# Mutating a minibinder against an SRPBCC family protein

The target is an SRPBCC family protein from Halobacteriales.

Target sequence: MGPSSGKDTAPIDYDVLDRLGHRLSGSERFESVEYRPDCAPNSVVLSFDLGYFPVEVERASLQIRWDENNDFSFQYTEHWKDGDHWECRWDCHPNTHSAREHFYSPPDVAPPGTDEPYSEDWRDVTVGILGKLDARIMGLWE

Starting binder: MTEEELKLVEEAAEEFLEEYSSPEERKDLLSDYPTFKKEALEFLRKKFPDYSDDEFDDFFYEVVELAKEELWELFKEVVKEKKR

Folding the sequences together gives this model.
């Protein structure tokens, strides 16, 4: 069962997913963008260019879901060559006006930043989450 | 986006970033979106006071995106040095 059920469930916002895919594909951070599953996409998956990561990182990706009621999920996952992984997820329930941040695996980058008061704009949410990922990635080199 | 609009976006992004001249200031700005958003909104509203709310929102996010990509480019040099 997801964080929301029944009343708050809305269909996938395919227009937002398409815009996310096109906008993020222009970023040098990512080497590829895919819409998954192929048949009836419900998310966009961006694979990071590993040139920006220490050699120990095997792969890193960001998976995004966005619904018509502006519920969303951003999930970042790193897989390290030693078999370890690190992941972080941002979810938002529209009636709370805050994004939820759910977990980190070691090593942690930093605690979540100050809550933003409210955003239903996918552009604002995306830029904010990319900033947190930028901080994580830059931190791998410190 | 038209060629004219793109030029305005590029010029605005460059002008905004001029106030963050040190590498540390730029790195901090890249990683702290609430501060970046506040400062960019104040800058762009002063520079383009006659834009409608809809025009401003689209323009704002184009400028922010380009500025963050420029800041990310500075990080590429750090990665190159550390890998060698």
């Amino acid at each position: 069962m997801g964080p929301s059920s029944g009343k708050d469930t809305a269909p996938i916002d395919y227009d937002v997913l398409d815009r996310l895919g096109h906008r993020l594909s222009g970023s040098e951070r990512f080497e590829s963008v895919e819409y998954r599953p192929d048949c009836a996409p419900n998310s966009v998956v961006l694979s990071f260019d590993l040139g920006y990561f220490p050699v120990e990182v095997e792969r890193a990706s960001l998976q995004i879901r966005w619904d018509e009621n502006n519920d969303f999920s951003f999930q970042y996952t790193e897989h390290w060559k030693d078999g370890d992984h690190w992941e972080c997820r941002w979810d938002c329930h529209p009636n709370t006006h805050s994004a939820r941040e759910h977990f980190y695996s070691p090593p942690d980058v930093a605690p979540p930043g100050t809550d933003e008061p409210y955003s239903e704009d996918w552009r604002d949410v995306t830029v904010g989450i990319l900033g947190k990922l930028d901080a994580r990635i830059m931190g791998l080199w410190e | 986006m038209t060629e004219e609009e793109l030029k305005l976006v590029e010029e605005a992004a460059e002008e905004f970033l001029e106030e963050y001249s040190s590498p540390e200031e730029r790195k901090d700005l890249l990683s702290d979106y609430p501060t970046f958003k506040k400062e960019a909104l104040e800058f762009l509203r002063k520079k383009f006071p006659d834009y409608s709310d809809d025009e401003f929102d689209d323009f704002f996010y184009e400028v922010v995106e380009l500025a963050k990509e420029e800041l990310w480019e500075l990080f590429k040099e750090v990665v190159k040095e550390k890998k060698r």

All structures and changes in binding described here are computed, not measured.

## Round 1: Lys27Tyr and Val79Ile

The reference is the best design so far, initially the starting binder. Its Lys27 touches target Met138 and forms a salt bridge with Glu142, while its Val79 rests on target Tyr52 and Trp141. Do Lys27Tyr and Val79Ile improve complementarity with the target?

Result: No, predicted binding worsens. Tyr27 keeps Met138 but loses the salt bridge, and Ile79 keeps both aromatic partners. Neither mutation can be blamed individually.

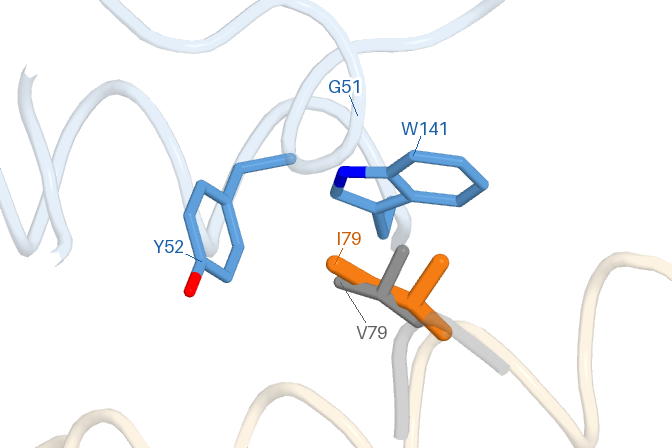
Val79Ile beside target Gly51, Tyr52 and Trp141, with the old side chain gray, the new one orange and target residues blue. Dashes in these pictures mark polar contacts in a single prediction; a bond that most other predictions lack is treated as absent in the text.

## Round 2: Trp72Asp

Trp72, in binder helix 4, lies against target Arg29, Tyr52, Asp134 and Ile137. Is Trp72Asp predicted to strengthen or weaken binding?

Result: It is predicted to weaken binding greatly. Asp72 pairs with Arg29 but sits near the like-charged Asp134, and other helix 4 contacts with target Arg23 and Val127 disappear. A small carboxylate probably cannot replace the broad indole surface.

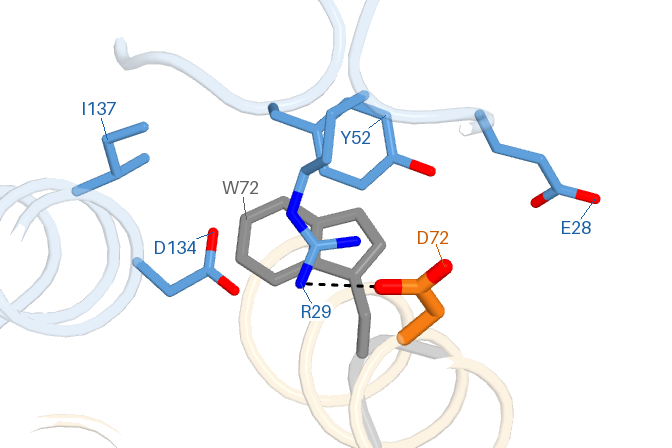
Trp72Asp among target Glu28, Arg29, Tyr52, Asp134 and Ile137.

## Round 3: Val64Gln

Binder Val64 meets target Val127. How does the Val64Gln variant bind compared with the reference?

Result: It binds more weakly in the model. Gln64 only grazes Val127, binder Leu30 leaves target Asp134, and binder Glu69 leaves target Ser27. The longer polar side chain may fit poorly and shift the interface.

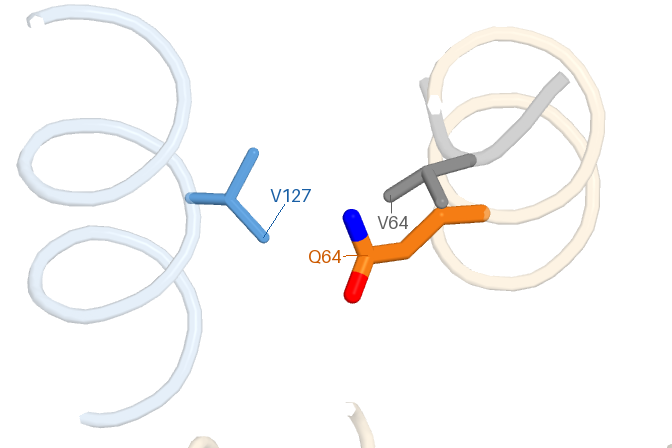
Val64Gln near target Val127.

## Round 4: Val64Thr and Lys68Arg

Binder Val64 and Lys68 both touch target Val127. Do Val64Thr and Lys68Arg bring about stronger binding?

Result: Yes, stronger binding is predicted, and this variant becomes the reference. Thr64 has no lasting target contact, while Arg68 forms a salt bridge with target Asp134 despite the nearby positive Arg29. That bridge plausibly helps, but neither mutation is tested alone.

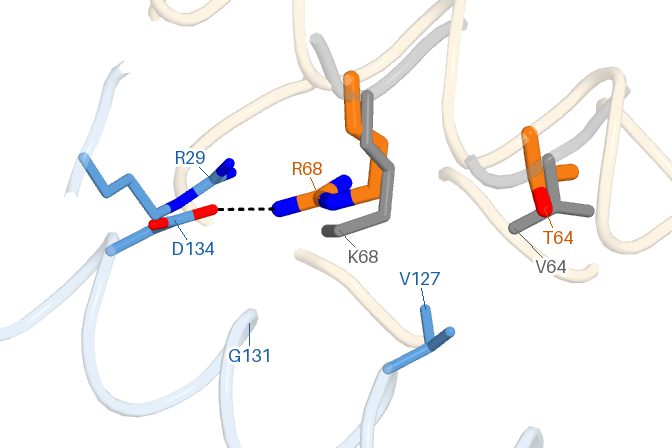
Lys68Arg and Val64Thr with target Arg29, Val127, Gly131 and Asp134.

## Round 5: Glu65Met

Binder Glu65 lies along target Arg23 and forms a salt bridge with it. Does Glu65Met confer improved recognition of the target?

Result: No, predicted recognition is essentially unaffected, so the reference stays. Met65 touches target Arg23, Val127 and Leu130, while binder Phe75 loses target Ile137. Added nonpolar contact may offset the lost charge pair.

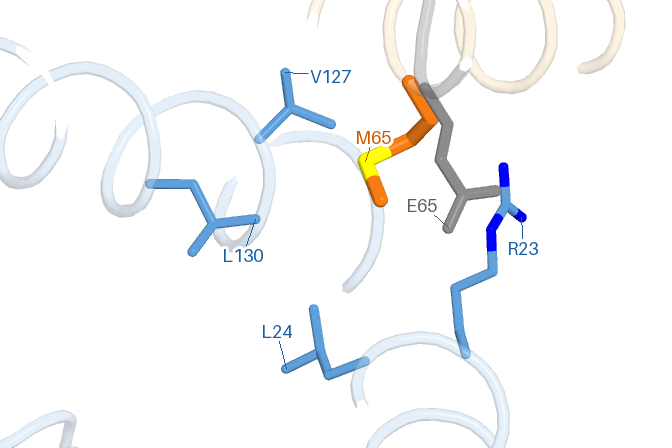
Glu65Met near target Arg23, Leu24, Val127 and Leu130.

## Round 6: Phe75Tyr and Lys82Arg

Binder Phe75 sits against target Ile137, Met138 and Trp141. Binder Lys82 touches Trp141 and hydrogen-bonds to its backbone. Is it true, as a colleague suggests, that Phe75Tyr with Lys82Arg binds more poorly than the reference?

Result: No, computed binding is comparable, and the reference is unchanged. Tyr75 retains only Met138, while Arg82 reproduces lysine's interactions. The full set of phenylalanine contacts appears dispensable.

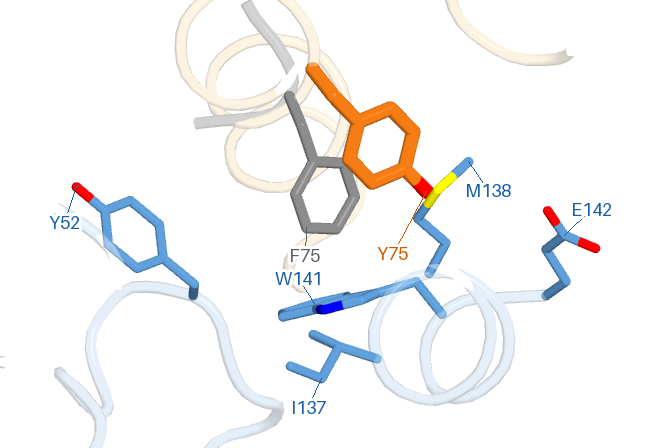
Phe75Tyr with target Tyr52, Ile137, Met138, Trp141 and Glu142.

## Round 7: Lys27Trp

Lys27, in binder helix 2, contacts target Met138 and pairs with Glu142. Does Lys27Trp improve complementarity?

Result: No, predicted binding is about the same, and the mutation is dropped. Trp27 keeps Met138 without the salt bridge, suggesting that the bridge is not essential. Elsewhere, binder Phe75 gains target Tyr52 and binder Ser31 loses target Ala135.

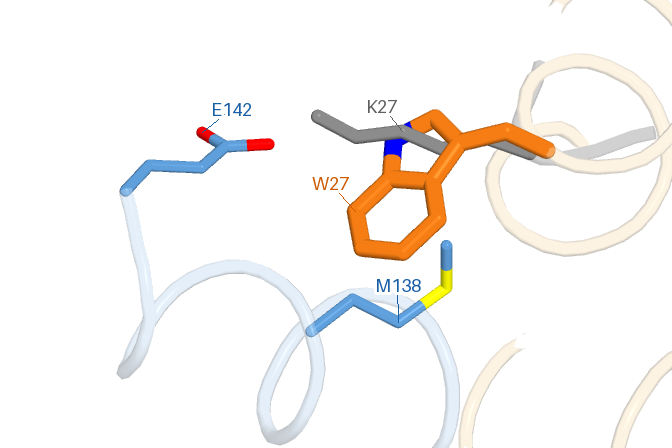
Lys27Trp beside target Met138 and Glu142.

## Round 8: Tyr61Trp and Val79Ile

Binder Tyr61 rests on target Arg123 and Asp124, hydrogen-bonding to the latter. Binder Val79 touches target Tyr52 and Trp141. Are Tyr61Trp and Val79Ile predicted to strengthen or weaken binding?

Result: Neither; predicted binding stays about level, and the reference stands. Both new residues keep their neighbors, but the hydrogen bond goes. Binder Asp57 now pairs with target Arg123 and binder Arg68 reaches target Val127, perhaps compensating.

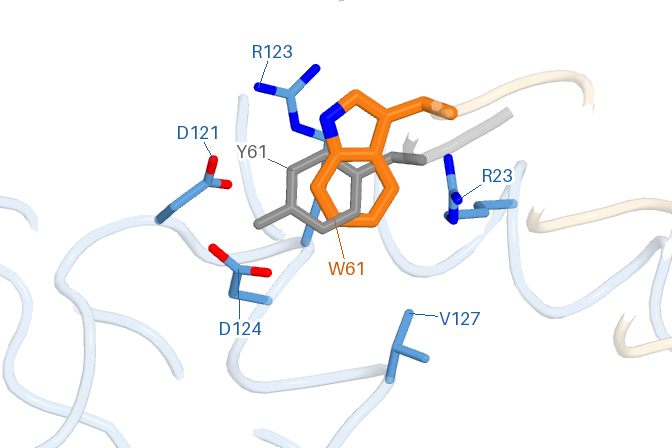
Tyr61Trp near target Arg23, Asp121, Arg123, Asp124 and Val127.

## Round 9: Phe75Met

Binder Phe75 contacts the nonpolar target residues Ile137, Met138 and Trp141. How does the Phe75Met variant bind compared with the reference?

Result: It is predicted to bind more tightly and becomes the new reference. Met75 touches target Tyr52 and Met138, and binder Val78 settles onto Met138 and Trp141. Flexible methionine may let the helix seat better than either rigid ring does. The gain comes despite binder Lys27 losing its salt bridge, Lys76 its Tyr52 contact and Lys82 its hydrogen bond.

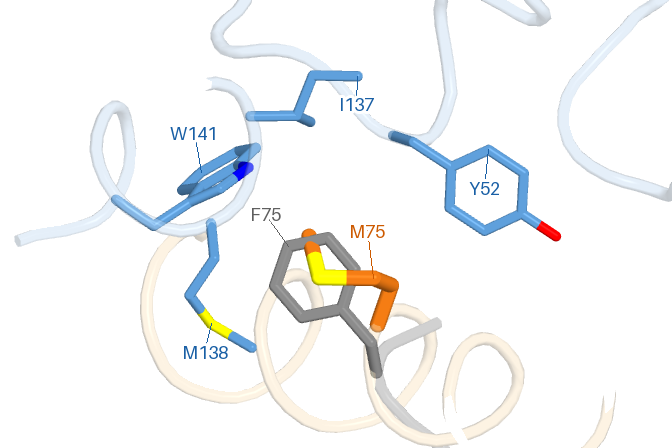
Phe75Met among target Tyr52, Ile137, Met138 and Trp141.

## Round 10: Leu30Ala

Leu30, in binder helix 2, leans on target Asp134 and Met138. Does Leu30Ala bring about stronger binding?

Result: No, predicted binding weakens sharply. Ala30 reaches only Met138. Binder Val78 loses target Met138 and Trp141, although binder Met75 gains Trp141 and Lys76 regains Tyr52. Leucine's bulk probably fills space that supports the surrounding packing.

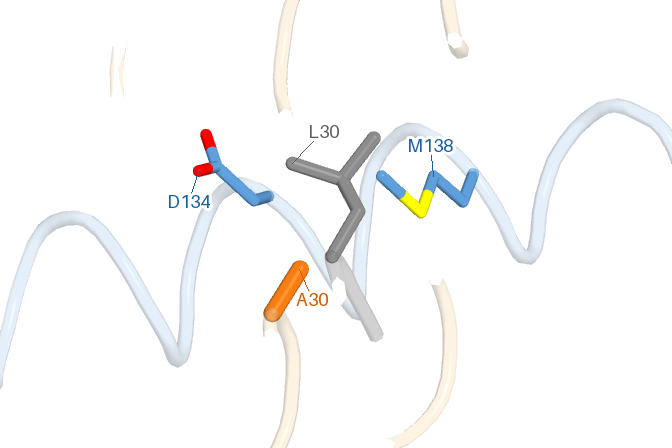
Leu30Ala beside target Asp134 and Met138.

## Round 11: Asp54Glu

Binder Asp54 has no persistent contact with the target. Does Asp54Glu confer improved recognition?

Result: No, modelled recognition is much the same, and the reference is kept. Glu54 also finds no steady partner, so lengthening this acid probably changes little.

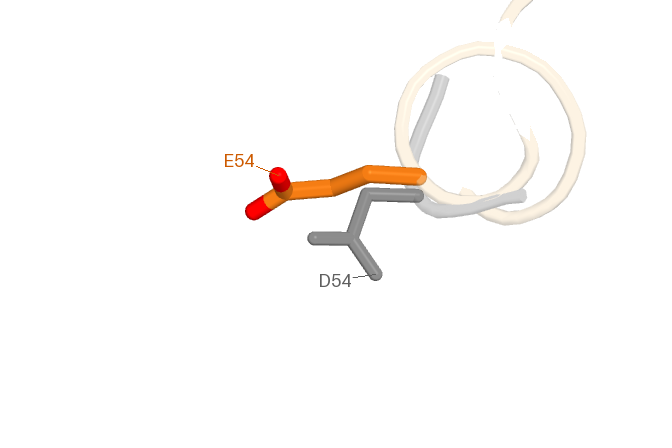
Asp54Glu, with no target residue close enough to draw.

## Round 12: Ser31Ile

Binder Ser31 touches target Ala135. Would a colleague be right to expect the Ser31Ile variant to bind more poorly?

Result: No, predicted binding is comparable, and the reference stays. Ile31 reaches both Ala135 and Met138, but binder Leu30 loses Met138. One nonpolar contact may simply replace another.

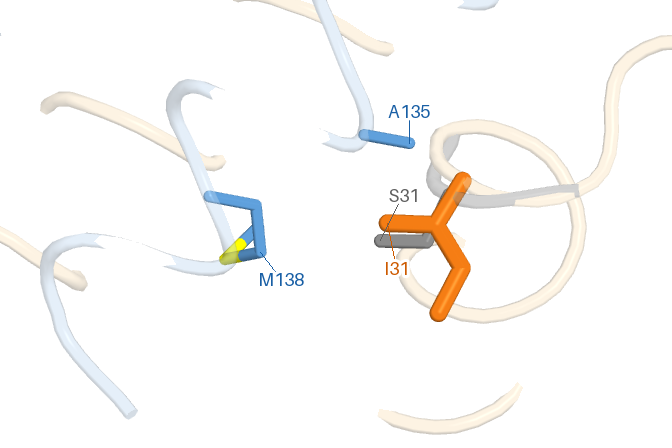
Ser31Ile near target Ala135 and Met138.

## Round 13: Trp72Asp and Val79Ile

Binder Trp72 spans target Arg29, Tyr52, Asp134 and Ile137, and binder Val79 meets Tyr52 and Trp141. Do Trp72Asp and Val79Ile improve complementarity?

Result: No, predicted binding becomes far worse. Asp72 holds only Arg29, through contact and a salt bridge, while Ile79 keeps its partners. Binder Tyr33, Tyr61 and Thr64 gain contacts, but helix 2 loses target Asp134 and Met138. Round 2 points to Trp72Asp as the likely cause.

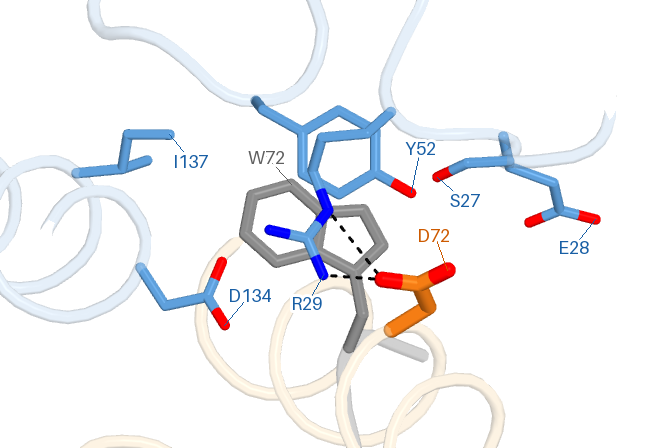
Trp72Asp with target Ser27, Glu28, Arg29, Tyr52, Asp134 and Ile137.

## Round 14: Asp54Glu and Trp72Asp

Binder Asp54 lacks a stable target partner, whereas Trp72 contacts target Arg29, Tyr52, Asp134 and Ile137. Are Asp54Glu and Trp72Asp predicted to strengthen or weaken binding?

Result: They are predicted to weaken it greatly. Glu54 remains unengaged. Asp72 hydrogen-bonds to Tyr52 but lies near the target's negative Glu28, and contacts shift elsewhere. Since Asp54Glu alone is neutral, the tryptophan replacement is probably responsible.

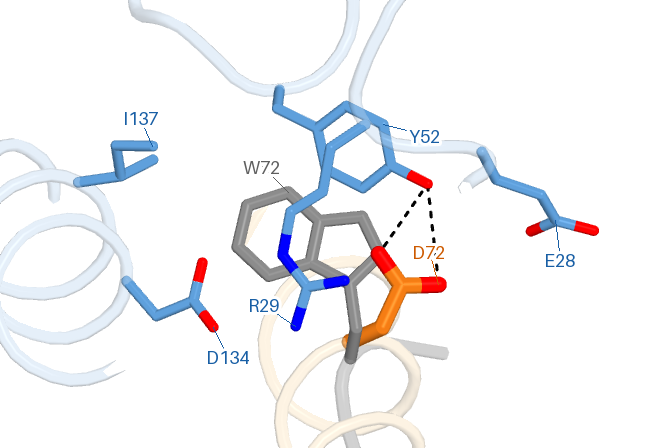
Trp72Asp near target Glu28, Arg29, Tyr52, Asp134 and Ile137.

## Round 15: Lys37Arg and Trp72Asp

Lys37, in binder helix 3, forms a salt bridge with target Asp124, and binder Trp72 covers target Arg29, Tyr52, Asp134 and Ile137. How does the variant with Lys37Arg and Trp72Asp compare with the reference?

Result: It is predicted to bind far more weakly. The model cannot place this binder reliably, so its contacts cannot be interpreted. Trp72Asp could account for the drop, leaving the effect of Lys37Arg unknown.

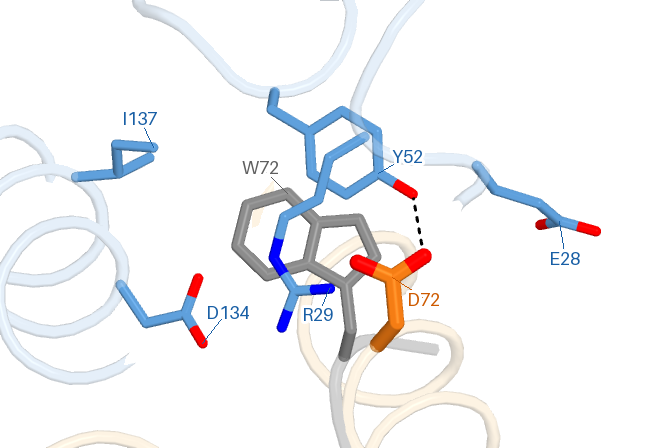
Trp72Asp shown with target Glu28, Arg29, Tyr52, Asp134 and Ile137.

## Round 16: Lys83Trp

Lys83, near the binder's C-terminus, touches target Trp141. Does Lys83Trp bring about stronger binding?

Result: No, predicted binding roughly matches the reference, which is retained. Trp83 adds target Val55, and binder Lys82 regains its hydrogen bond to the Trp141 backbone. These additions may be too peripheral to matter.

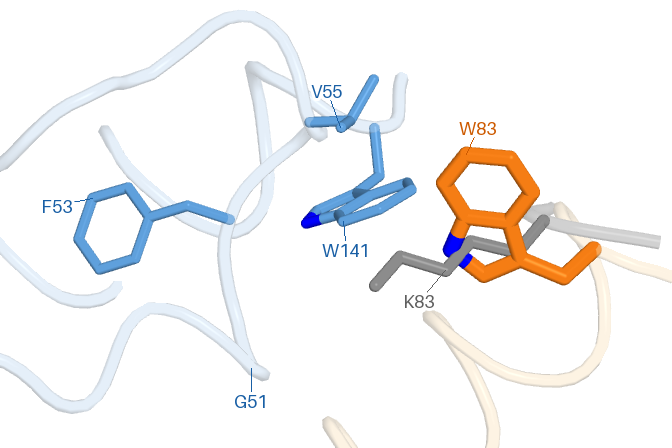
Lys83Trp near target Gly51, Phe53, Val55 and Trp141.

## The final design

The best design comes from round 9 and carries Val64Thr, Lys68Arg and Phe75Met. It is predicted to bind far better than the starting binder, with a confidently modelled interface.

Final sequence: MTEEELKLVEEAAEEFLEEYSSPEERKDLLSDYPTFKKEALEFLRKKFPDYSDDEFDDFFYEVTELAREELWELMKEVVKEKKR

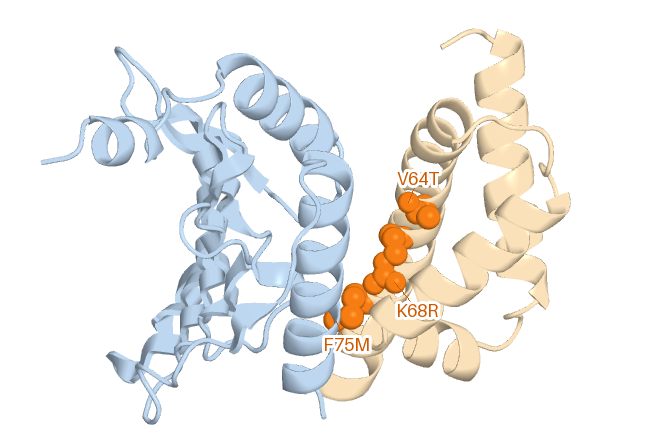
The final complex, with the target pale blue, the binder pale orange and side chains that differ from the start as orange spheres.

## What this target wants

The predictions favor bulky nonpolar side chains at binder positions 72 and 30: tryptophan against target Arg29, Tyr52, Asp134 and Ile137, and leucine against Asp134 and Met138. They also favor flexible methionine at 75, with binder Val78 and Val79 covering the neighboring patch of target Tyr52, Met138 and Trp141.

Arginine at binder position 68, facing target Asp134, is favored together with threonine at 64. The modelled interface also pairs binder Lys37 with target Asp124, Asp58 with Arg123, Glu62 and Glu65 with Arg23, Glu69 with Arg29, and Lys76 with Glu28, though most of these bridges are not tested individually.

The predictions argue against aspartate at binder position 72, alanine at 30, glutamine at 64, and Tyr27 combined with Ile79. Extra nonpolar bulk at 27, 31, 65 or 83 brings no predicted gain.